# Mutating a minibinder against an RlpA family protein

The target was a septal ring lytic transglycosylase RlpA family protein from Solirubrobacterales.

Target sequence: MSRERGAVRVGQDASYAGRVAGAPRDLRVRLELRRDGRWRTVDRDVVSRGGRFHLEADVNRTGYALARVRVVNSSTVKGDSERVARVHGFRAAYASYYGPGLYGGALACGGRLSPGTIGVAHKTLPCGTRLTFRVGNRQVRARVIDRGPYVGGREFDLTSATRNALGFGDVGTVLVDR

Starting binder: MKYKLIELEDDGTQIISEHDDLREAVEDALEDFDLDLDVEPLLAYFEFGEVDYNFDSEDEREAFLELISLIKIKKV

Co-folded model of the target and the binder:
Amino acid sequence: MSRERGAVRVGQDASYAGRVAGAPRDLRVRLELRRDGRWRTVDRDVVSRGGRFHLEADVNRTGYALARVRVVNSSTVKGDSERVARVHGFRAAYASYYGPGLYGGALACGGRLSPGTIGVAHKTLPCGTRLTFRVGNRQVRARVIDRGPYVGGREFDLTSATRNALGFGDVGTVLVDR
Amino acid sequence: MKYKLIELEDDGTQIISEHDDLREAVEDALEDFDLDLDVEPLLAYFEFGEVDYNFDSEDEREAFLELISLIKIKKV
């Protein structure tokens, strides 16, 4: 595996290390992020004699941006690009789960809760808001489908299916990208 | 019937979501990867394995090939 770390906590750097096979001397590369429908350069490097490079992006907020590495066009090399892992910032949030004893019940955002429902409850985020949750190496994208929790100290309640897909416990910290 | 969408990152990360139908899964994937494609060739690919399409342009054909390399869709 190449050294790619796109998914990080806010305050860390996303990083991409790799090699351009057969690189000519002094080949230039850029890390570009997709923002506002455009690719924008956030870091630059010149490959080593072995074609190695290292590129980084500061992660100052939750959310994600698509990422790519571009080889800069030169007199001897045609410029090209390759998609890499998105830059994805996460924060800690306190969560629990719900489901058992509640199946068949109406969800605040519409529909009914089933044992297989992937989703999350939140007090105020708009219904249908798409969130990525992370526990260890597992990531699950779920929509806000319900209101709550109204018990103090908790920001999210995961559906049981979402909890199971993440490997989340009963209550505690989860990483979320919003 | 539900579909599991798996988005594959170069760093080995998988982002999993579930959808009530195939069209929703494909539309979400197109949005997530910022790709402008007709969904119908993708629906045909994931449902029936069809790869014989009349794409309007080479750019569309390449975007189609890119997307199918970035995701998996499974019935659950």
């Amino acid at each position: 595996m190449s050294r790619e770390r796109g998914a990080v906590r806010v305050g860390q750097d996303a990083s991409y290390a790799g090699r351009v096979a057969g690189a000519p001397r002094d080949l230039r590369v850029r890390l570009e992020l997709r923002r506002d429908g455009r690719w924008r350069t956030v870091d630059r490097d010149v490959v080593s004699r072995g074609g190695r490079f290292h590129l980084e992006a500061d992660v100052n907020r939750t959310g994600y941006a698509l990422a790519r590495v571009r080889v800069v066009n030169s007199s001897t090399v045609k410029g090209d690009s390759e998609r890499v892992a998105r830059v994805h910032g996460f924060r800690a949030a306190y969560a629990s789960y719900y489901g058992p004893g509640l199946y068949g019940g109406a969800l605040a955002c519409g529909g009914r809760l089933s044992p297989g429902t992937i989703g999350v409850a939140h007090k105020t985020l708009p219904c249908g808001t798409r969130l990525t949750f992370r526990v260890g190496n597992r990531q699950v994208r779920a929509r806000v489908i319900d209101r709550g929790p109204y018990v103090g100290g908790r920001e999210f309640d995961l559906t049981s299916a979402t909890r199971n897909a993440l490997g989340f416990g009963d209550v505690g910290t989860v990483l979320v990208d919003r | 019937m539900k579909y599991k969408l798996i988005e594959l990152e170069d760093d080995g990360t998988q982002i999993i979501s579930e959808h009530d139908d195939l069209r929703e899964a494909v539309e979400d994937a197109l949005e997530d990867f910022d790709l402008d494609l007709d969904v119908e060739p993708l629906l045909a690919y994931f449902e029936f394995g069809e790869v014989d399409y009349n794409f309007d342009s080479e750019d569309e054909r390449e975007a189609f090939l890119e997307l199918i390399s970035l995701i998996k869709i499974k019935k659950v």

All structures and binding outcomes were computed, and none was measured.

## Step 1: Glu7→Ala, Asp10→Glu

Modelled with the target, this variant seemed a weaker binder than the start, which remained the incumbent. Alanine gave up Glu7's salt bridges to target Arg86 and Arg141, while Glu10 kept a negative charge beside target Glu4. Either could have contributed.

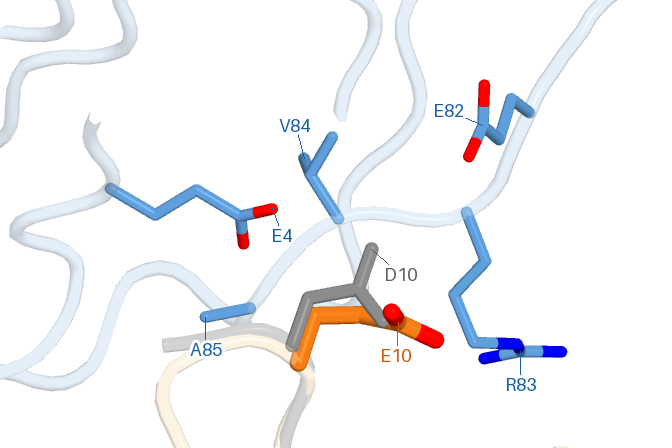
Asp10→Glu near target Glu4, Glu82 and Val84, with the old side chain gray, the new one orange and target residues blue. Throughout, dashed lines are the polar contacts of just the one model drawn; the text counts only contacts that most of the models share.

## Step 2: Glu7→Tyr, Asp11→His, Thr13→Gln

Following these mutations, predicted binding fell sharply. Binder Glu7 had paired with two target arginines, Asp11 had rested against target Glu4 and Ala85, and Thr13 against target Gln139. The variant could not be placed reliably, leaving its contacts unknown.

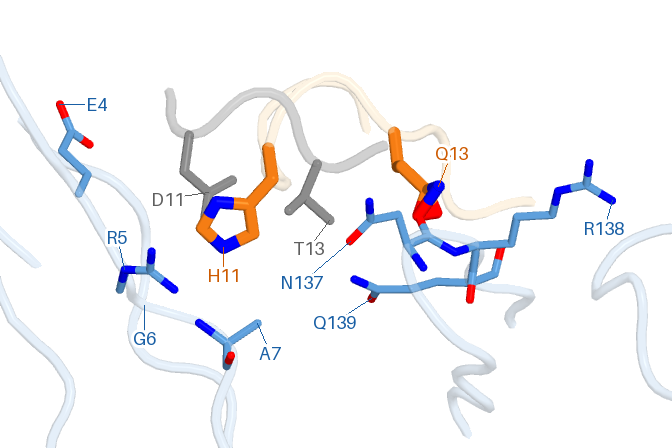
Asp11→His and Thr13→Gln near target Glu4 and Gln139.

## Step 3: Glu9→Leu, Ile15→Tyr

Predicted binding deteriorated greatly against the incumbent. Binder Glu9 had held target Arg86 through a salt bridge and a hydrogen bond to its backbone; leucine's side chain can make neither. Tyrosine added bulk where Ile15 had met target Gln139 and Arg141. No trustworthy complex emerged to separate these effects.

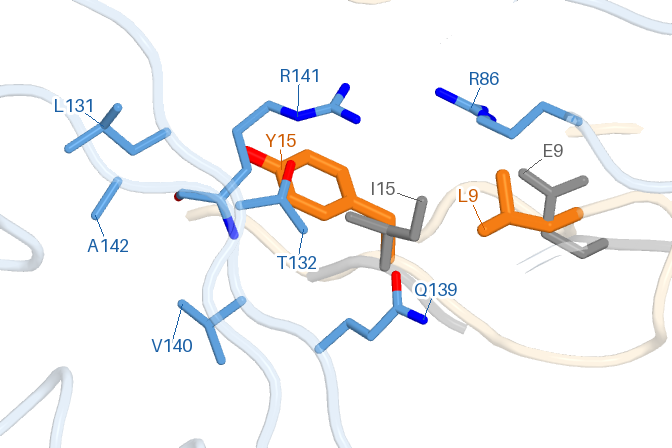
Ile15→Tyr and Glu9→Leu, overlaid on the incumbent's pose, near target Arg86, Gln139 and Arg141.

## Step 4: Glu18→Gln, Glu62→Arg

The modelled variant appeared a stronger binder and became the incumbent. Binder Gln18 kept glutamate's packing against target Ile118 and added a hydrogen bond to the backbone of target Gly116. An amide can donate such bonds, unlike a carboxylate. Binder position 62, in helix 3, made no lasting contact before or after, though an indirect contribution remained possible.

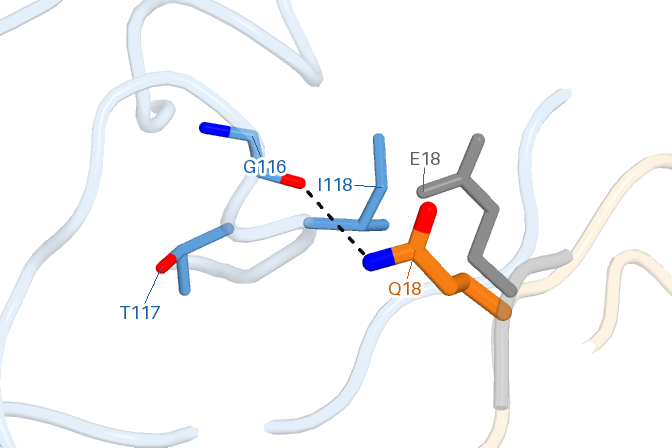
Glu18→Gln beside target Gly116 and Ile118.

## Step 5: Glu7→Asp, Glu9→Pro, Asp32→Asn

After these mutations, the complex showed severely impaired binding in the model and no dependable arrangement. All three binder acids had paired with target arginines. One was shortened and two lost their charge, and proline may also have distorted strand 1.

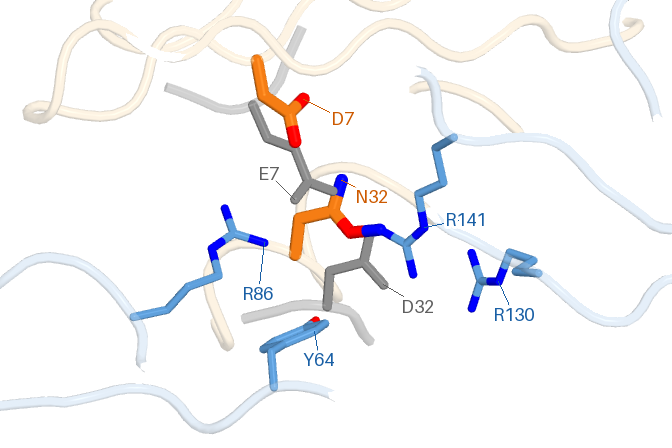
Asp32→Asn and Glu7→Asp near target Tyr64, Arg86, Arg130 and Arg141.

## Step 6: Asp32→Ser, Glu66→Leu

Predicted binding held steady, so the incumbent stayed. Binder Ser32 traded salt bridges with target Arg130 and Arg141 for a hydrogen bond to target Arg86, and binder Leu66 lost glutamate's bridge to target Arg83. A new bridge from binder Asp28 to target Arg141 may have compensated.

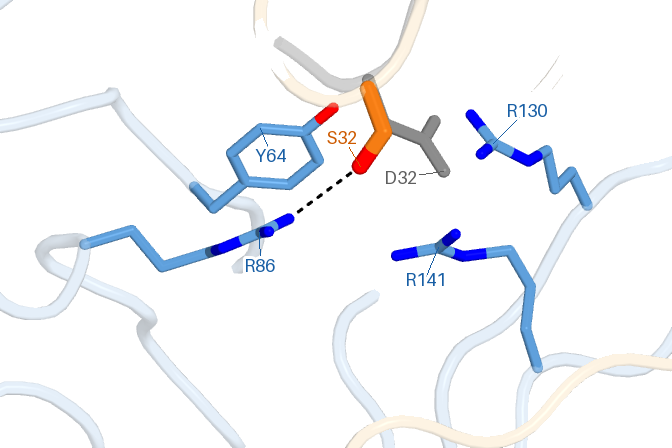
Asp32→Ser among target Tyr64, Arg86, Arg130 and Arg141.

## Step 7: Asp10→Glu, Asp32→Ala

This variant was modelled as a weaker binder. Binder Glu10 again left like charges close together at target Glu4. Binder Ala32 kept the backbone hydrogen bond to target Tyr64 but lost both salt bridges and, unlike serine, offered no polar substitute.

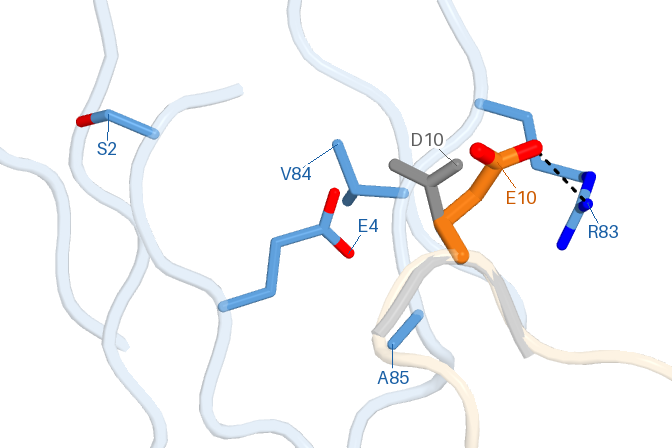
Asp10→Glu near target Glu4 and Val84.

## Step 8: Glu9→Arg, Asp34→Glu, Glu66→Asp

With these mutations, computed binding was far poorer and the binder's placement uncertain. The original residues had bridged to target Arg86, Arg34 and Arg83, respectively. Reversing the charge at binder position 9 plausibly caused repulsion, although the two length changes could also have mattered.

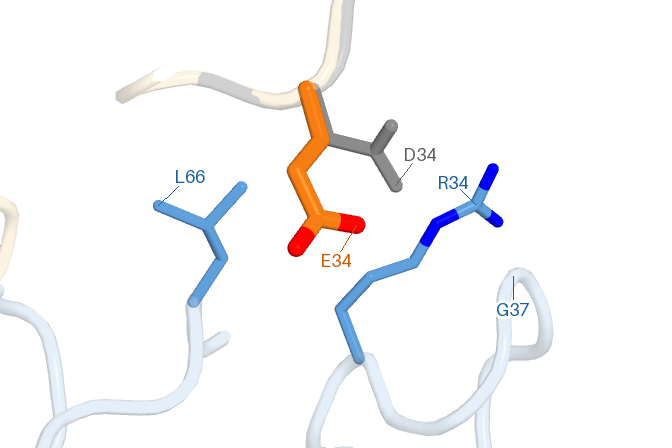
Asp34→Glu, overlaid on the incumbent's pose, near target Arg34 and Leu66.

## Step 9: Asp10→His, Ile16→Val

Predicted binding stayed level, and neither mutation was kept. Binder His10 replaced unfavorable charge pairings with hydrogen bonds to target Glu4 and Glu82; the contacts did not explain why no gain followed. Binder Val16 preserved the backbone pairing with target Gln139 and Arg141.

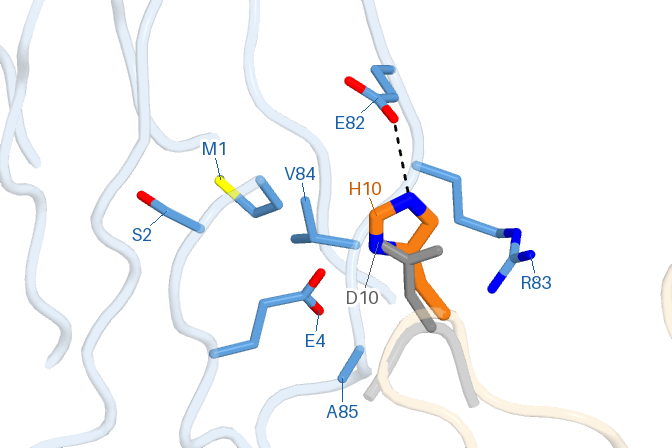
Asp10→His near target Met1, Glu4, Glu82 and Val84.

## Step 10: Glu9→Leu, Asp34→Gly, Glu66→Lys

In the modelled complex, this variant seemed a weaker binder. Binder Leu9 and Lys66 made no persistent contacts, and Gly34 only grazed target Arg83. Salt bridges to target Arg86, Arg34 and Arg83 disappeared, probably outweighing new backbone bonds from binder Gln14.

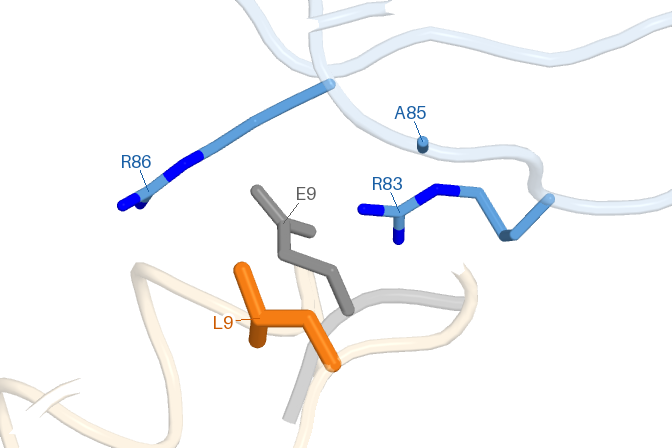
Glu9→Leu near target Arg83, Ala85 and Arg86.

## Step 11: Asp11→Leu, Asp32→Val

Following this pair, predicted binding dropped steeply, with no credible docked structure. Hydrophobic side chains replaced a binder loop aspartate beside target Glu4 and Ala85 and a helix aspartate paired with target Arg130 and Arg141. Both largely polar sites may have suited them poorly.

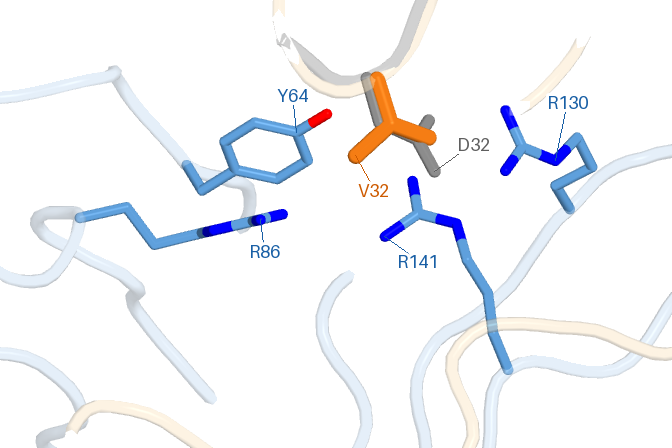
Asp32→Val, overlaid on the incumbent's pose, near target Arg86, Arg130 and Arg141.

## Step 12: Asp10→Ser, Val26→Leu

Predicted binding improved, and this variant became the incumbent. Binder Ser10 removed the negative charge near target Glu4 and Glu82 and hydrogen-bonded to Glu4 and the backbone of target Ala85. Histidine had also removed the charge, so serine's small size and backbone bond may have mattered. Binder position 26 stayed out of steady contact, but its contribution was not isolated.

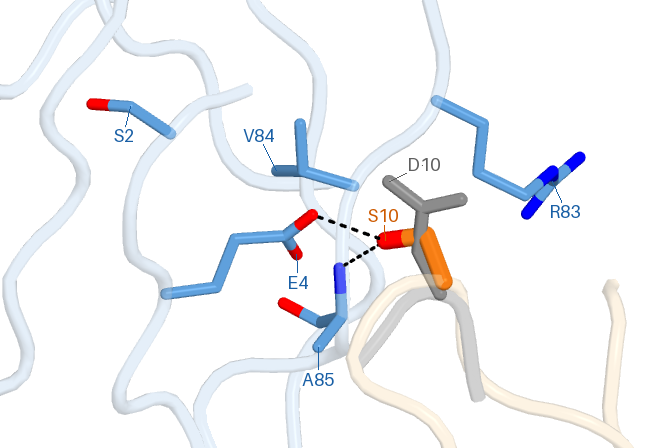
Asp10→Ser near target Glu4, Val84 and Ala85.

## Step 13: Ser10→Ala, Asp34→Ser

The resulting variant was predicted to bind more weakly. Lacking a hydroxyl, binder Ala10 lost both hydrogen bonds and merely leaned on target Val84. Binder Ser34 also surrendered the salt bridge to target Arg34, so the cause was ambiguous.

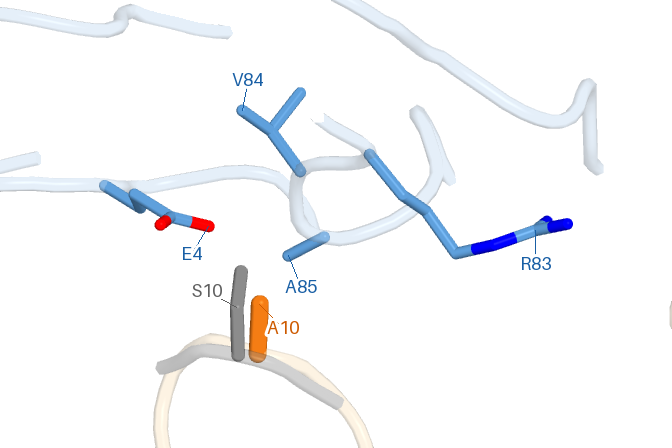
Ser10→Ala near target Glu4, Val84 and Ala85.

## Step 14: Glu7→Gln, Leu35→His

After these mutations, modelled binding was essentially unchanged, and the incumbent stood. Binder Gln7 lost the bridges to target Arg86 and Arg141, and His35 lost a marginal contact with target Arg83. New hydrogen bonds from binder Thr13 and Gln14 may have offset this.

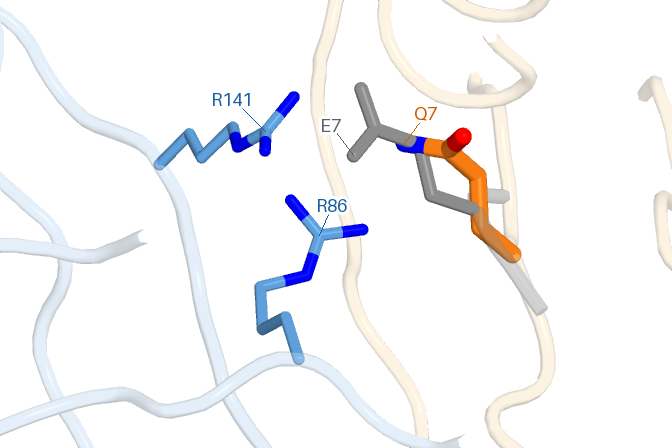
Glu7→Gln near target Arg86 and Arg141.

## Step 15: Ile16→Met, Leu35→Phe

Computed binding roughly matched the incumbent's, so both mutations were dropped. Binder Met16 retained the backbone pairing and reached target Val140. Binder Phe35 settled against target Arg83, while binder Leu70 lost its contact there. The larger side chains brought no evident net benefit.

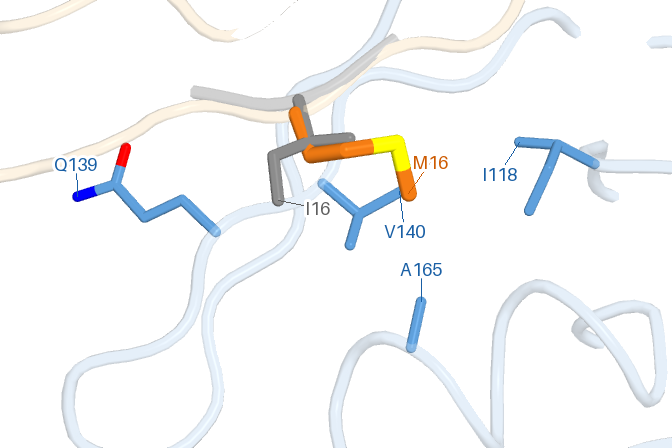
Ile16→Met near target Gln139 and Val140.

## Step 16: Gln14→Ile, Asp28→Glu, Lys72→Glu

This variant seemed a stronger binder in the model and took over as incumbent. The longer binder Glu28 bridged target Arg141 as well as Arg130. Binder Ile14 formed backbone bonds with target Asn137 and Gln139, where glutamine had made little contact. Isoleucine favors strands and may have steadied this pairing, although Gln14 had managed it in steps 10 and 14. Binder position 72 made no stable contact either way, and the gain came despite binder Glu7 losing its bridge to target Arg86.

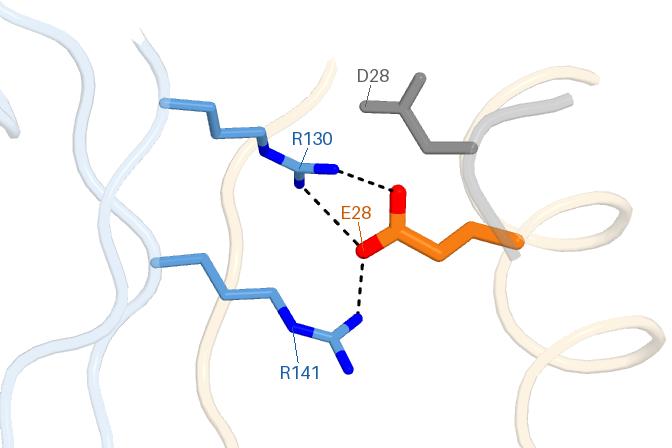
Asp28→Glu beside target Arg130 and Arg141.

## Step 17: Ser10→Gln, Glu28→Gln

Following these mutations, predicted binding was impaired. Binder Gln10 exchanged serine's two hydrogen bonds for one to the backbone of target Arg83. Binder Gln28 kept glutamate's length but lost both salt bridges, suggesting that reach without charge was insufficient.

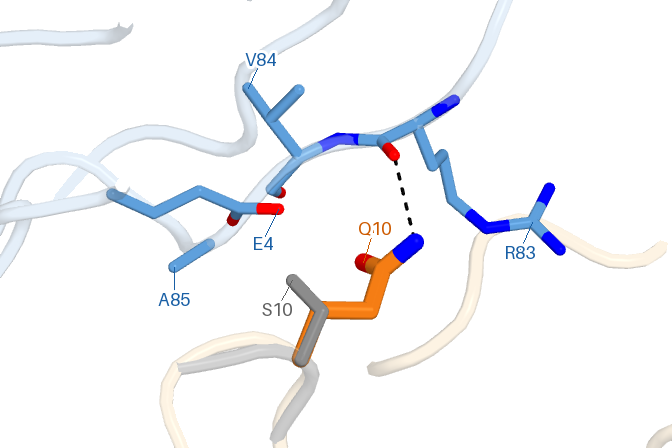
Ser10→Gln near target Glu4, Arg83 and Ala85.

## Step 18: Ile14→Leu, Ile15→Val, Phe33→Arg

Predicted binding declined against the incumbent. Binder Leu14 and Val15 kept their predecessors' contacts, but Arg33 replaced phenylalanine's packing against target Arg83 with a backbone hydrogen bond and brought positive charge near it. Binder Glu9 and Glu28 also lost contacts, perhaps reflecting a small shift.

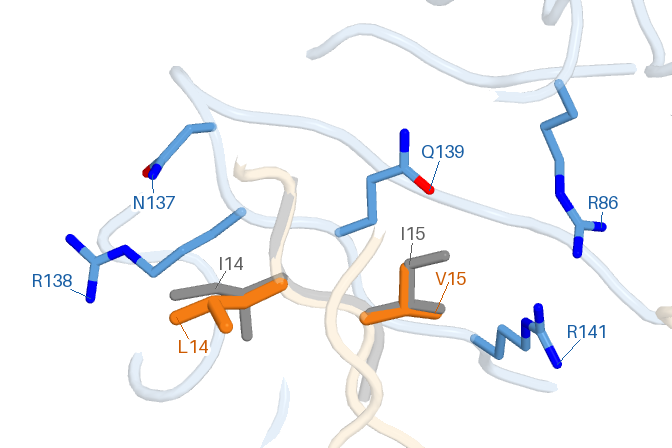
Ile14→Leu and Ile15→Val along target Asn137, Gln139 and Arg141.

## The final design

The step 16 design was the best overall, with a confidently modelled interface and far better predicted binding than the start. It carried Asp10→Ser, Gln14→Ile, Glu18→Gln, Val26→Leu, Asp28→Glu, Glu62→Arg and Lys72→Glu.

Final binder: MKYKLIELESDGTIIISQHDDLREALEEALEDFDLDLDVEPLLAYFEFGEVDYNFDSEDERRAFLELISLIEIKKV

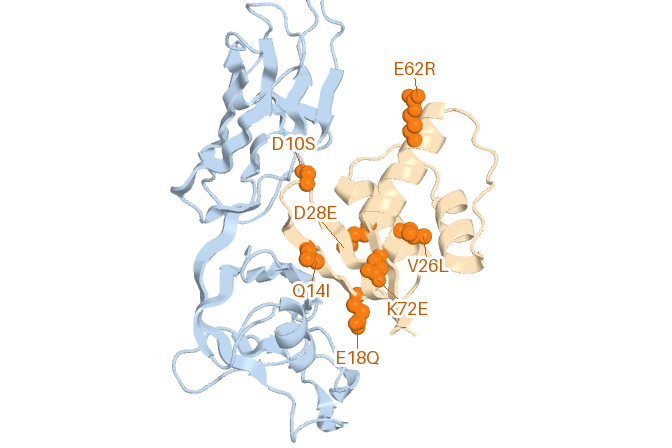
The final complex, with the target pale blue, the binder pale orange and mutated side chains as orange spheres.

## What this target wants

Because mutations came in groups, individual preferences remained inferences. The predictions favored a binder strand pairing with target Asn137, Gln139 and Arg141, with isoleucines at binder positions 14 to 16; position 16 also tolerated valine or methionine.

They also favored acids facing the target's arginines: binder Glu9 at Arg83 and Arg86, Glu28 at Arg130 and Arg141, and Asp34 at Arg34. Binder Glu7, Asp32 and Glu66 added bridges but were replaceable in some combinations. Beside target Glu4, the preference was for a small, neutral hydrogen-bonding residue, binder Ser10. Binder Gln18 and Phe33 packed against target Ile118 and Arg83, respectively.

The predictions argued against an acid at binder position 10, hydrophobic residues at 32, arginine at 33, and replacing Glu9, Asp11 or Asp34, since every variant that did so fared worse.